A protein surface that mixes oily side chains with charged ones poses a double problem: a binder must cover the nonpolar part without burying a charge that has no partner. The site considered here, on an SCP2 domain-containing protein from Alphaproteobacteria, was such a surface, largely helical, and the binder was a nanobody. All structures and judgments of binding below were predicted by computer, and none was measured.

Target sequence: MFLKLVEKDERRETLSEMARYLNTNFIISTIDTEYLVNIEKGSVTTVQEGPFVMPSYNFKLTAPKDEWLKFLQPIPQPGSHDIIAMLRRKVLKFDGDLHPLMSHLLYFKLLLASLRPQEKEI

Starting nanobody: QVQLQESGGGLVQPGGSLRLSCAASGDVRSIDVMGWYRQSPGKQRELVATIFVFLSPDHVYSVKGRFTISRENAKNAWYLQMNSLKPEDTGVYYCHAYSSLYGDSWGQGTQVTVSS

Predicted starting complex, target first:
């Protein structure tokens, strides 16, 4: 599901400039599965699938797989379209350091949205 | 839409205090996140403090323990209390709001200068 973040994609290739000072790592959790994402200078360098033993990360985003699938629809419904909206609905949980996320919120929104299928891919 | 207006900037001596205010108008109930950013000469804009409006107070972030974000519900106003100010705190301070409906909103900024 999230392993594709490390693959080359036109939408992701342009994002590094808006976050060129961002060096962080974070976990995306579907509850049953965890993905550790490493970012260097605004670029995703590695994505590793769990399980992990005492991983080093700055923050974690946790939601059920079904909620991530709603977020990843080509055109998600309101409330599932944005991780802050999901957090407000309490279907997504945040843990850890807010600073990297909030300092680059637009970057993270676009990064995660880049996993959505493009319209008319069918 | 949400509009933001900062006030309370000025000149202060090292060790002094300032309280910045941010008045919000428009669809204020749509705001999910409030924050304060600053931009020092020659540097990028940086996050100073933030709060999730819909979560408990323990989801507050501040870069320095000397800075506290707070809200006055009756006035649709948010504050940044800055204590024990240092020359390195000099810069333009911006109020920020994020809404999942409208995206980011920024004030025009207020100058804070810490100098003897």
């Amino acid at each position: 599901m999230f392993l594709k973040l490390v693959e080359k994609d036109e939408r992701r290739e342009t994002l590094s400039e808006m976050a060129r000072y961002l060096n962080t790592n974070f976990i995306i959790s579907t509850i049953d599965t965890e993905y550790l994402v490493n970012i260097e200078k605004g670029s995703v360098t590695t994505v590793q699938e769990g399980p992990f033993v005492m991983p080093s990360y700055n923050f974690k985003l946790t939601a059920p797989k079904d909620e991530w699938l709603k977020f990843l629809q080509p055109i998600p419904q309101p409330g599932s379209h944005d991780i802050i909206a999901m957090l407000r609905r309490k279907v997504l949980k945040f843990d850890g350091d807010l600073h990297p996320l909030m300092s680059h919120l637009l970057y993270f929104k676009l990064l995660l949205a880049s996993l959505r299928p493009q319209e008319k891919e069918i | 839409q949400v509009q933001l207006q900062e006030s309370g900037g000025g000149l202060v001596q090292p060790g002094g205090s300032l309280r910045l205010s941010c008045a919000a108008s428009g669809d204020v109930r749509s705001i999910d996140v409030m924050g304060w950013y600053r931009q020092s000469p020659g540097k990028q804009r940086e996050l100073v403090a933030t709060i999730f409006v819909f979560l408990s107070p323990d989801h507050v972030y501040s870069v320095k323990g000397r800075f506290t974000i707070s809200r006055e519900n009756a006035k649709n106003a948010w504050y940044l209390q800055m204590n024990s100010l240092k020359p390195e705190d000099t810069g333009v301070y911006y109020c920020h709001a994020y809404s999942s409906l409208y995206g980011d909103s920024w004030g025009q900024g207020t100058q804070v200068t810490v100098s003897s």

Residues are numbered sequentially along each chain, not by an antibody scheme. The target offered nonpolar I84, L87, L98, M102 and L105, along with charged D82, R88 and K109. In the starting pose, the nanobody's CDR2 and neighbouring framework lay against the L87, L98 and M102 patch, CDR1 reached R88, and CDR3 met D82 and K109. Every replacement was made in the nanobody, and each mutant was compared with the parent sequence, the best design up to that point.

The R29K/F52Y mutant was far less likely to bind, by the model, and had no reliable pose. R29 in CDR1 had only grazed target R88, whereas F52 in CDR2 had rested against target L87, L98 and M102. Tyrosine may have brought a hydroxyl into surroundings too oily to satisfy it.

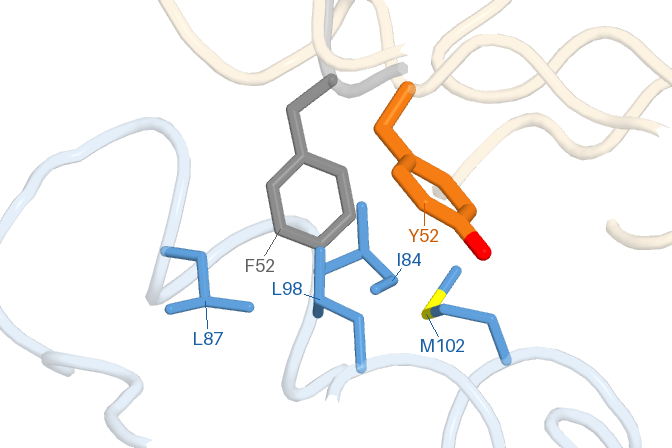
F52Y near target I84, L87, L98 and M102, with the old side chain gray, the new one orange and target residues blue. Dashes in these pictures mark polar contacts in a single prediction; the discussion ignores those that don't recur across predictions.

F52I/S100K also sharply lowered the predicted chance of binding, leaving the pose uncertain. Isoleucine kept position 52 nonpolar but branched close to the backbone. In CDR3, lysine replaced a small serine that had fitted against target D82 and A85 while its backbone hydrogen-bonded to H81. Either change of shape could have been responsible.

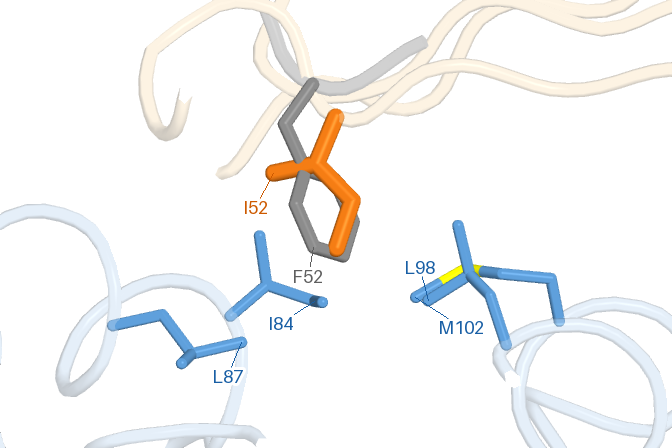
F52I among target I84, L87, L98 and M102.

With S30N/Y98F, the model judged binding much less likely and found no dependable arrangement. S30 had been peripheral, but Y98 in CDR3 had hydrogen-bonded to target D82 and K109 while lying against I84 and L105. Phenylalanine kept the ring without the hydroxyl, which suggested that the polar tip mattered, although S30N could not be excluded.

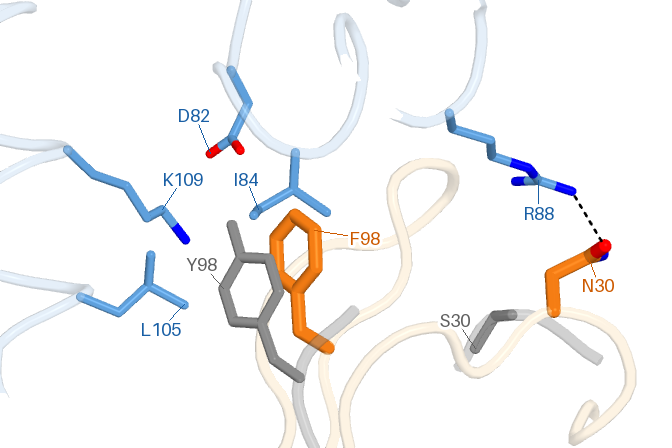
Y98F and S30N with target D82, I84, R88, L105 and K109.

V53T/D58K was more likely to bind, by the model, and became the parent sequence. Neither CDR2 position had made steady contact before, and afterward T53 merely brushed target R88. The contacts did not explain the gain.

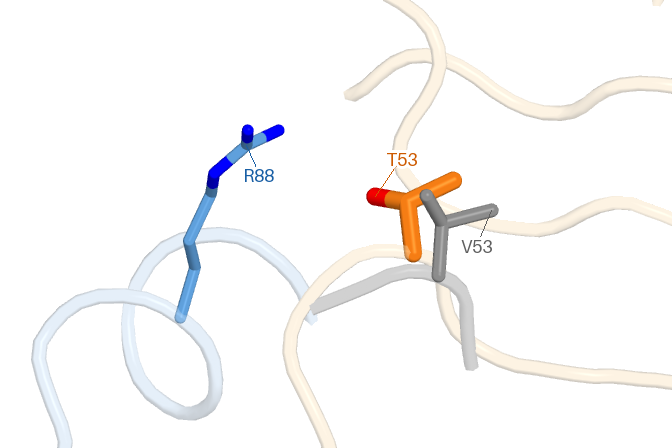
V53T beside target R88.

R29P/F52L/S100A/L101D raised the predicted likelihood of binding and was carried forward. P29 gave up a marginal contact, and L52 lay against target M102 where phenylalanine had met L87 and L98. A100 preserved serine's contacts, including the backbone bond to target H81. D101 brought a negative charge to the edge of target H81 and R88, a plausible complement. Nanobody D32 also gained packing against target R88, and L47 against target S103. No single replacement could be credited.

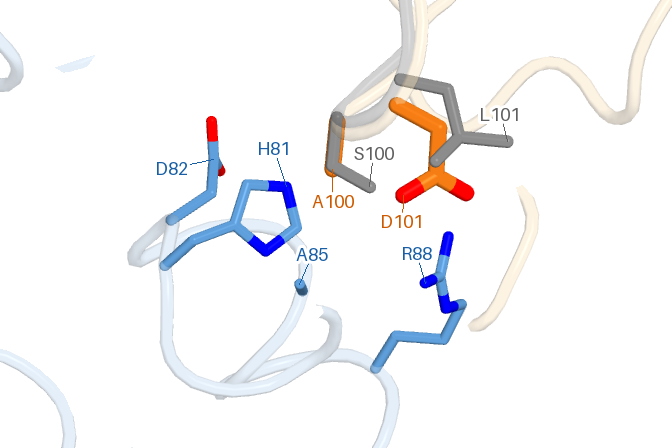
S100A and L101D near target H81, D82, A85 and R88.

V33I/S56P left the modelled chance of binding about the same, and the parent was kept. V33 in CDR1 had touched target I84 and M102, while the larger isoleucine touched only I84. Position 56 stayed off the interface.

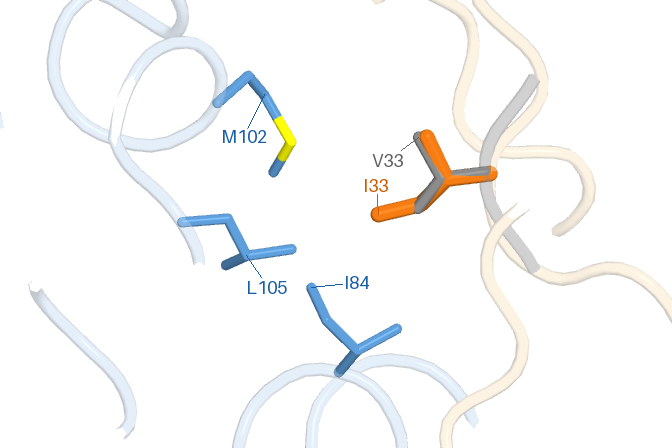
V33I with target I84, M102 and L105.

The model rated T50F/F54Q more likely to bind, making it the new parent. In CDR2, F50 reached target L98 as well as the M102 that threonine had touched, while Q54 kept contact with target R88 but surrendered I84 and L87. Nanobody L52 now reached target F94, and the backbone of framework L47 hydrogen-bonded to target H99. Better coverage of the nonpolar patch around position 50 may have outweighed the loss at 54.

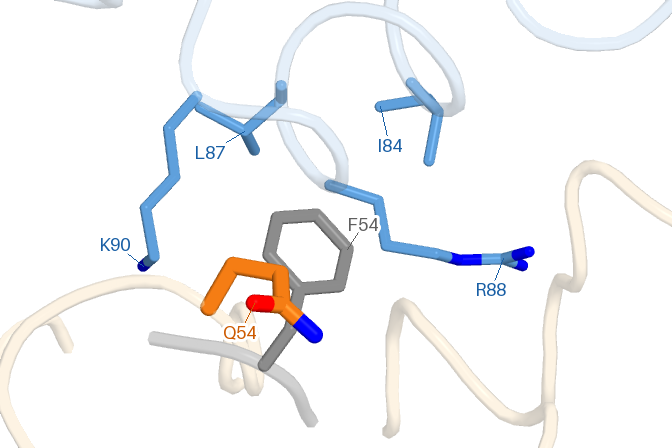
F54Q near target I84, L87, R88 and K90.

For F50N/Y98Q/D101N, predicted binding became far less likely, with no trustworthy pose. The mutant removed the ring lying against target L98 and M102, the tyrosine linking target D82 and K109, and the charge with which D101 had by then formed a salt bridge to target R88. Amides could hydrogen-bond but supplied neither a broad nonpolar face nor a charge.

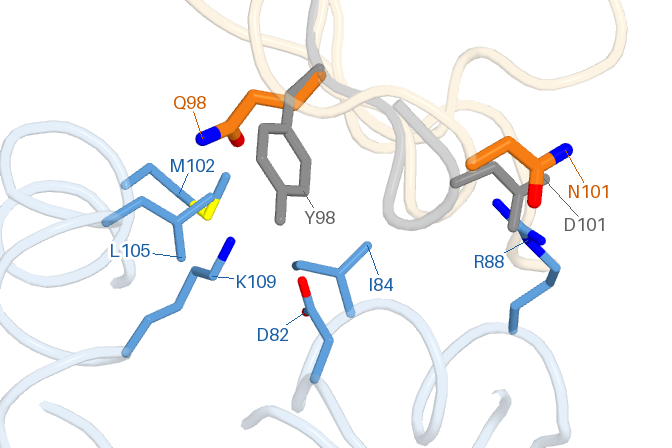
Y98Q and D101N, laid onto the earlier design's pose, with target D82, I84, R88 and K109.

F50P/L52R/Q54E was much less likely to bind, according to the model. P50 still met target L98 and M102, but R52 touched L98 in place of F94 and M102, and E54 lost target R88, only skimming L87. The backbone bond from nanobody A100 to target H81 also vanished. Placing charges against the nonpolar patch probably carried a cost in shedding their water.

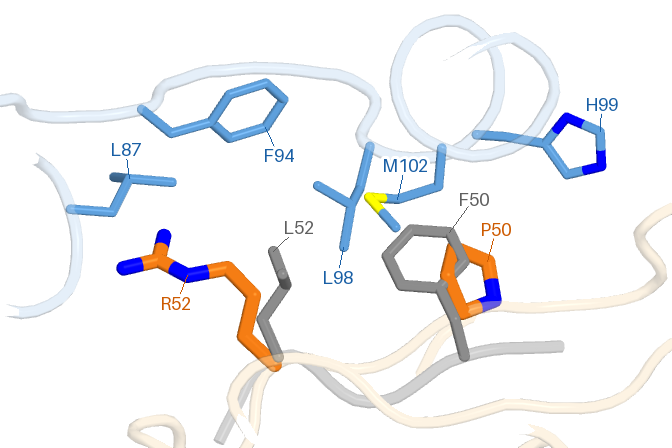
F50P and L52R with target L87, F94, L98, H99 and M102.

D32T/L52Y/Y98L/D101N made binding far less likely in the model, which could not place the nanobody with confidence. Both aspartates that had formed salt bridges with target R88 were neutralized, and leucine could not reproduce the hydrogen bonds of Y98. Tyrosine again put a hydroxyl at position 52, which had faced target F94 and M102.

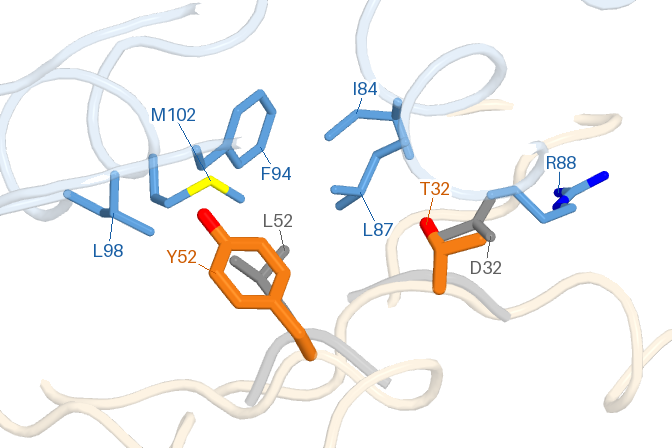
L52Y and D32T, laid onto the earlier design's pose, with target I84, R88, F94 and M102.

After F50Y/L55A/Y98F/A100Y, the computed likelihood of binding fell steeply and the pose was unresolved. Y50 added a hydroxyl near target L98 and M102, A55 shortened a side chain that had reached target L87, and F98 lacked its hydrogen-bonding tip. Y100 may also have crowded the space that alanine had occupied against target D82, I84 and A85.

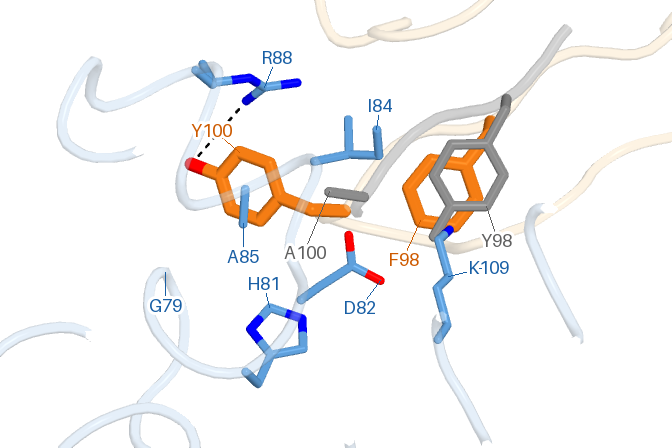
A100Y and Y98F near target H81, D82, I84, A85 and K109.

L52F/T53S/Q54F was more likely to bind, by the model, and took over as parent. F52 added target L87 to leucine's contacts with F94 and M102, and F54 recovered target I84 and L87 while retaining R88. S53 made no steady contact. The backbone of nanobody A100 gained a hydrogen bond to target K109, although D101 lost its salt bridge. The restored rings, now alongside F50, plausibly covered the nonpolar surface more completely.

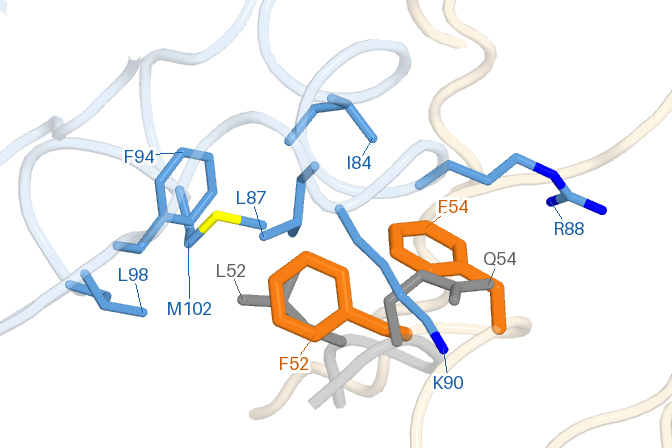
L52F and Q54F with target I84, L87, R88, F94 and M102.

The F50T/F52L/A100S mutant had a far lower predicted chance of binding. T50 still touched target M102, but L52 lost L87 and F94, and the backbone bond from nanobody L47 to target H99 disappeared. S100 reproduced alanine's contacts, so the smaller CDR2 side chains were the likelier cause, even though both had served in an earlier parent.

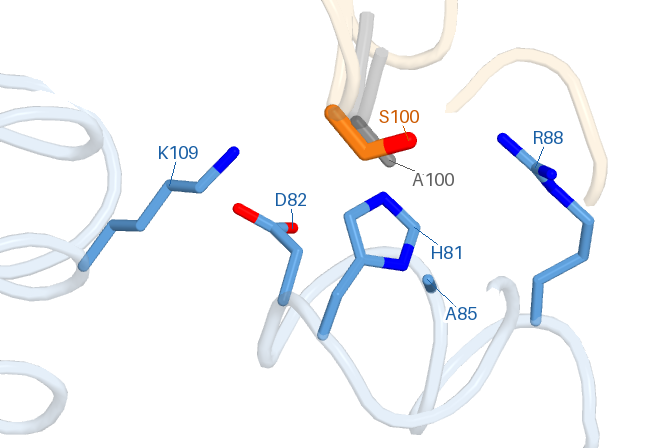
A100S near target H81, D82, A85, R88 and K109.

F50M/Y98E was less likely to bind, by the model. M50 touched target L98 and M102, and E98 formed a salt bridge with target K109, but tyrosine's contacts with D82 and I84 were gone. Nanobody L47 also lost target H99, and F52 lost target F94. The new ion pair apparently did not repay these losses, perhaps partly because glutamate sat near the like charge of target D82.

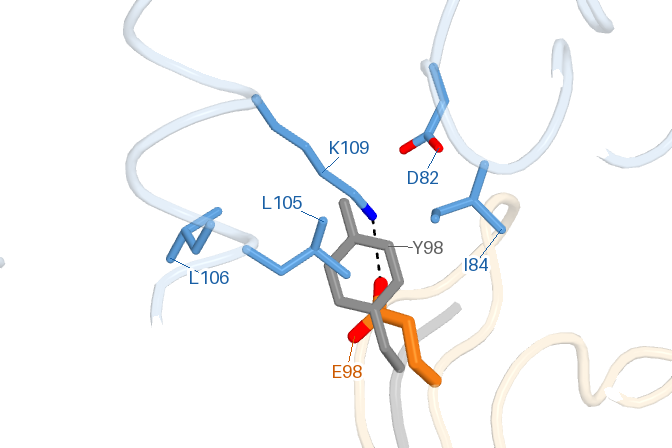
Y98E with target D82, I84, L105, L106 and K109.

With S30R/F50M/S53P, the modelled prospect of binding dropped greatly. S30, which in this parent hydrogen-bonded to target R88, gave way to a positive charge beside that arginine, and the salt bridge from nanobody D32 was lost. M50 kept target M102, but nanobody V33 and L47 did not. P53 made no steady contact, though it could have strained CDR2.

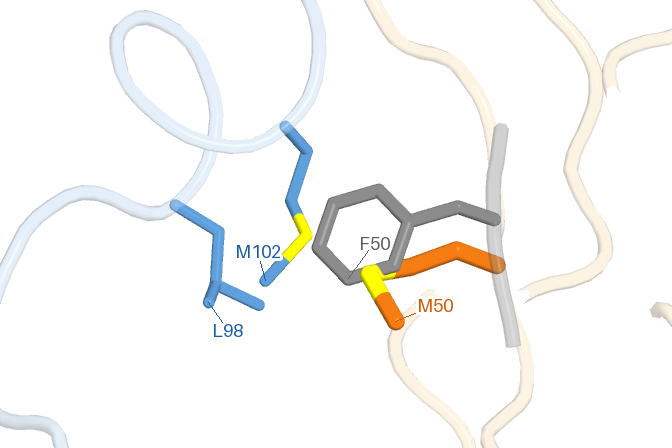
F50M beside target L98 and M102.

The model found D32Y/F54Y/Y98H far less likely to bind and gave it no settled pose. Y32 abolished the charge paired with target R88, and Y54 added a hydroxyl near target I84 and L87. Histidine was probably too short to span target D82, I84 and L105 as Y98 had.

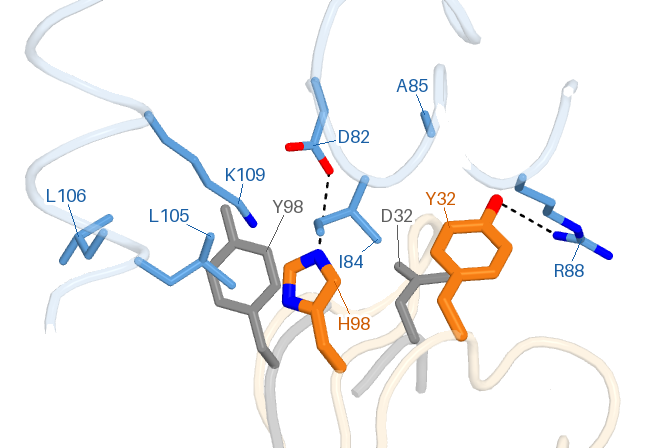
Y98H and D32Y with target D82, I84, R88, L105 and K109.

S30R/A100S was about as likely to bind as the parent, by the model, and was not adopted. R30 exchanged a hydrogen bond for packing against target R88 despite their like charges, and S100 kept the backbone bonds to target H81 and K109. Since this pair was tolerated, the earlier losses involving either were more plausibly due to the accompanying CDR2 replacements.

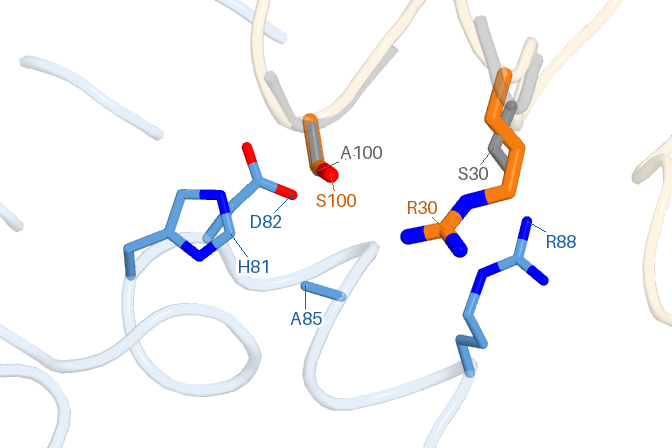
A100S and S30R near target H81, D82, A85 and R88.

S30K/D32G/F52D/Y98D left the nanobody much less likely to bind in the prediction, with no credible pose. Lysine replaced the serine bonded to target R88, and glycine removed the neighbouring salt bridge. Aspartates displaced the rings that had faced target L87, F94 and M102 on one side and D82, I84 and L105 on the other, presumably trading packing for poorly matched charge.

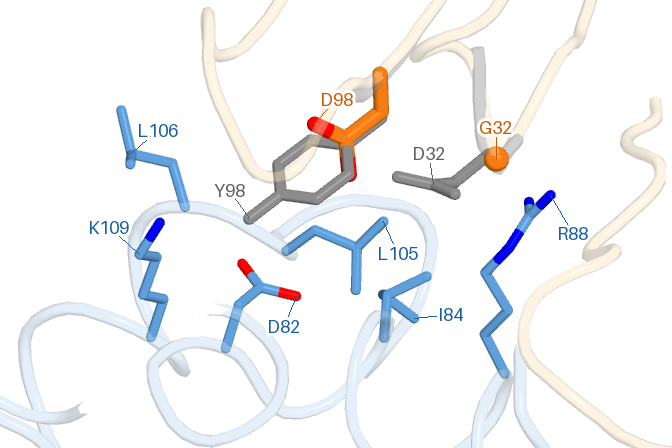
Y98D and D32G, laid onto the earlier design's pose, with target D82, I84, R88 and L105.

For D32Y/S53Y/Y98K/D101N, the model again made binding far less likely and could not fix a pose. Y32 forfeited the salt bridge to target R88, Y53 added bulk at a noncontacting position, and N101 altered a residue hydrogen-bonded to target H81. K98 might have paired with target D82, but it lacked the ring and brought a positive charge toward target K109.

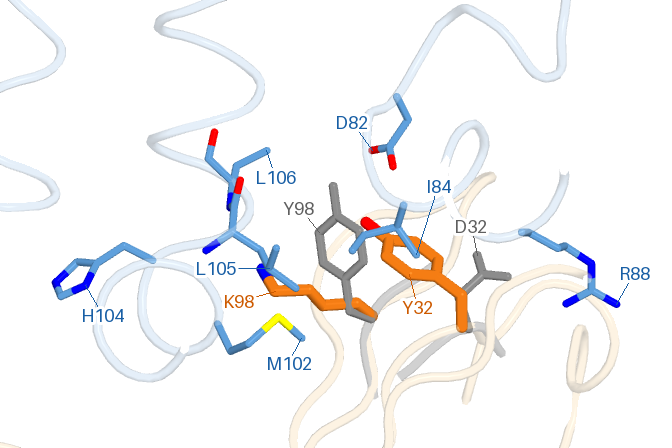
Y98K and D32Y, laid onto the earlier design's pose, with target D82, I84, R88 and L105.

The best design overall was therefore the L52F/T53S/Q54F mutant, which differed from the starting nanobody by R29P/T50F/V53S/D58K/S100A/L101D. By the model it was far more likely to bind than the start, and its interface was predicted with confidence.

Final nanobody: QVQLQESGGGLVQPGGSLRLSCAASGDVPSIDVMGWYRQSPGKQRELVAFIFSFLSPKHVYSVKGRFTISRENAKNAWYLQMNSLKPEDTGVYYCHAYSADYGDSWGQGTQVTVSS

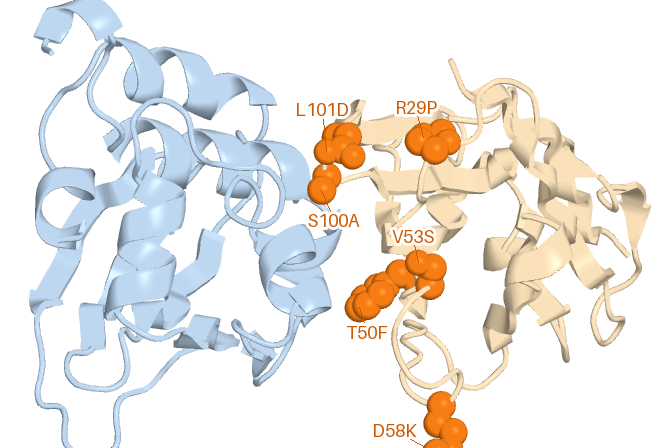
The whole final complex, with the target pale blue, the nanobody pale orange and side chains that differ from the start as orange spheres.

The predictions favored a nonpolar CDR2, with phenylalanines at 50, 52 and 54 covering target I84, L87, F94 and M102, supported by nanobody V33 and by framework L47 against target H99, M102 and S103. Leucine at 52 and glutamine at 54 were workable, but the three rings together fared best. Around this core, the favored nanobody kept D32 paired with target R88 and Y98 bonded to target D82 while lying against I84 and L105. Position 100 suited a small residue, alanine or serine, whose backbone could reach target H81 and K109, with D101 nearby to meet H81.

The predictions disfavored mutants that put a charge or a tyrosine hydroxyl at the CDR2 ring positions, placed bulk at 100, or removed D32 or Y98. Because replacements always came in groups, these preferences remained inferences, with the most consistent support for keeping the tyrosine at 98: every mutant that replaced it was predicted less likely to bind.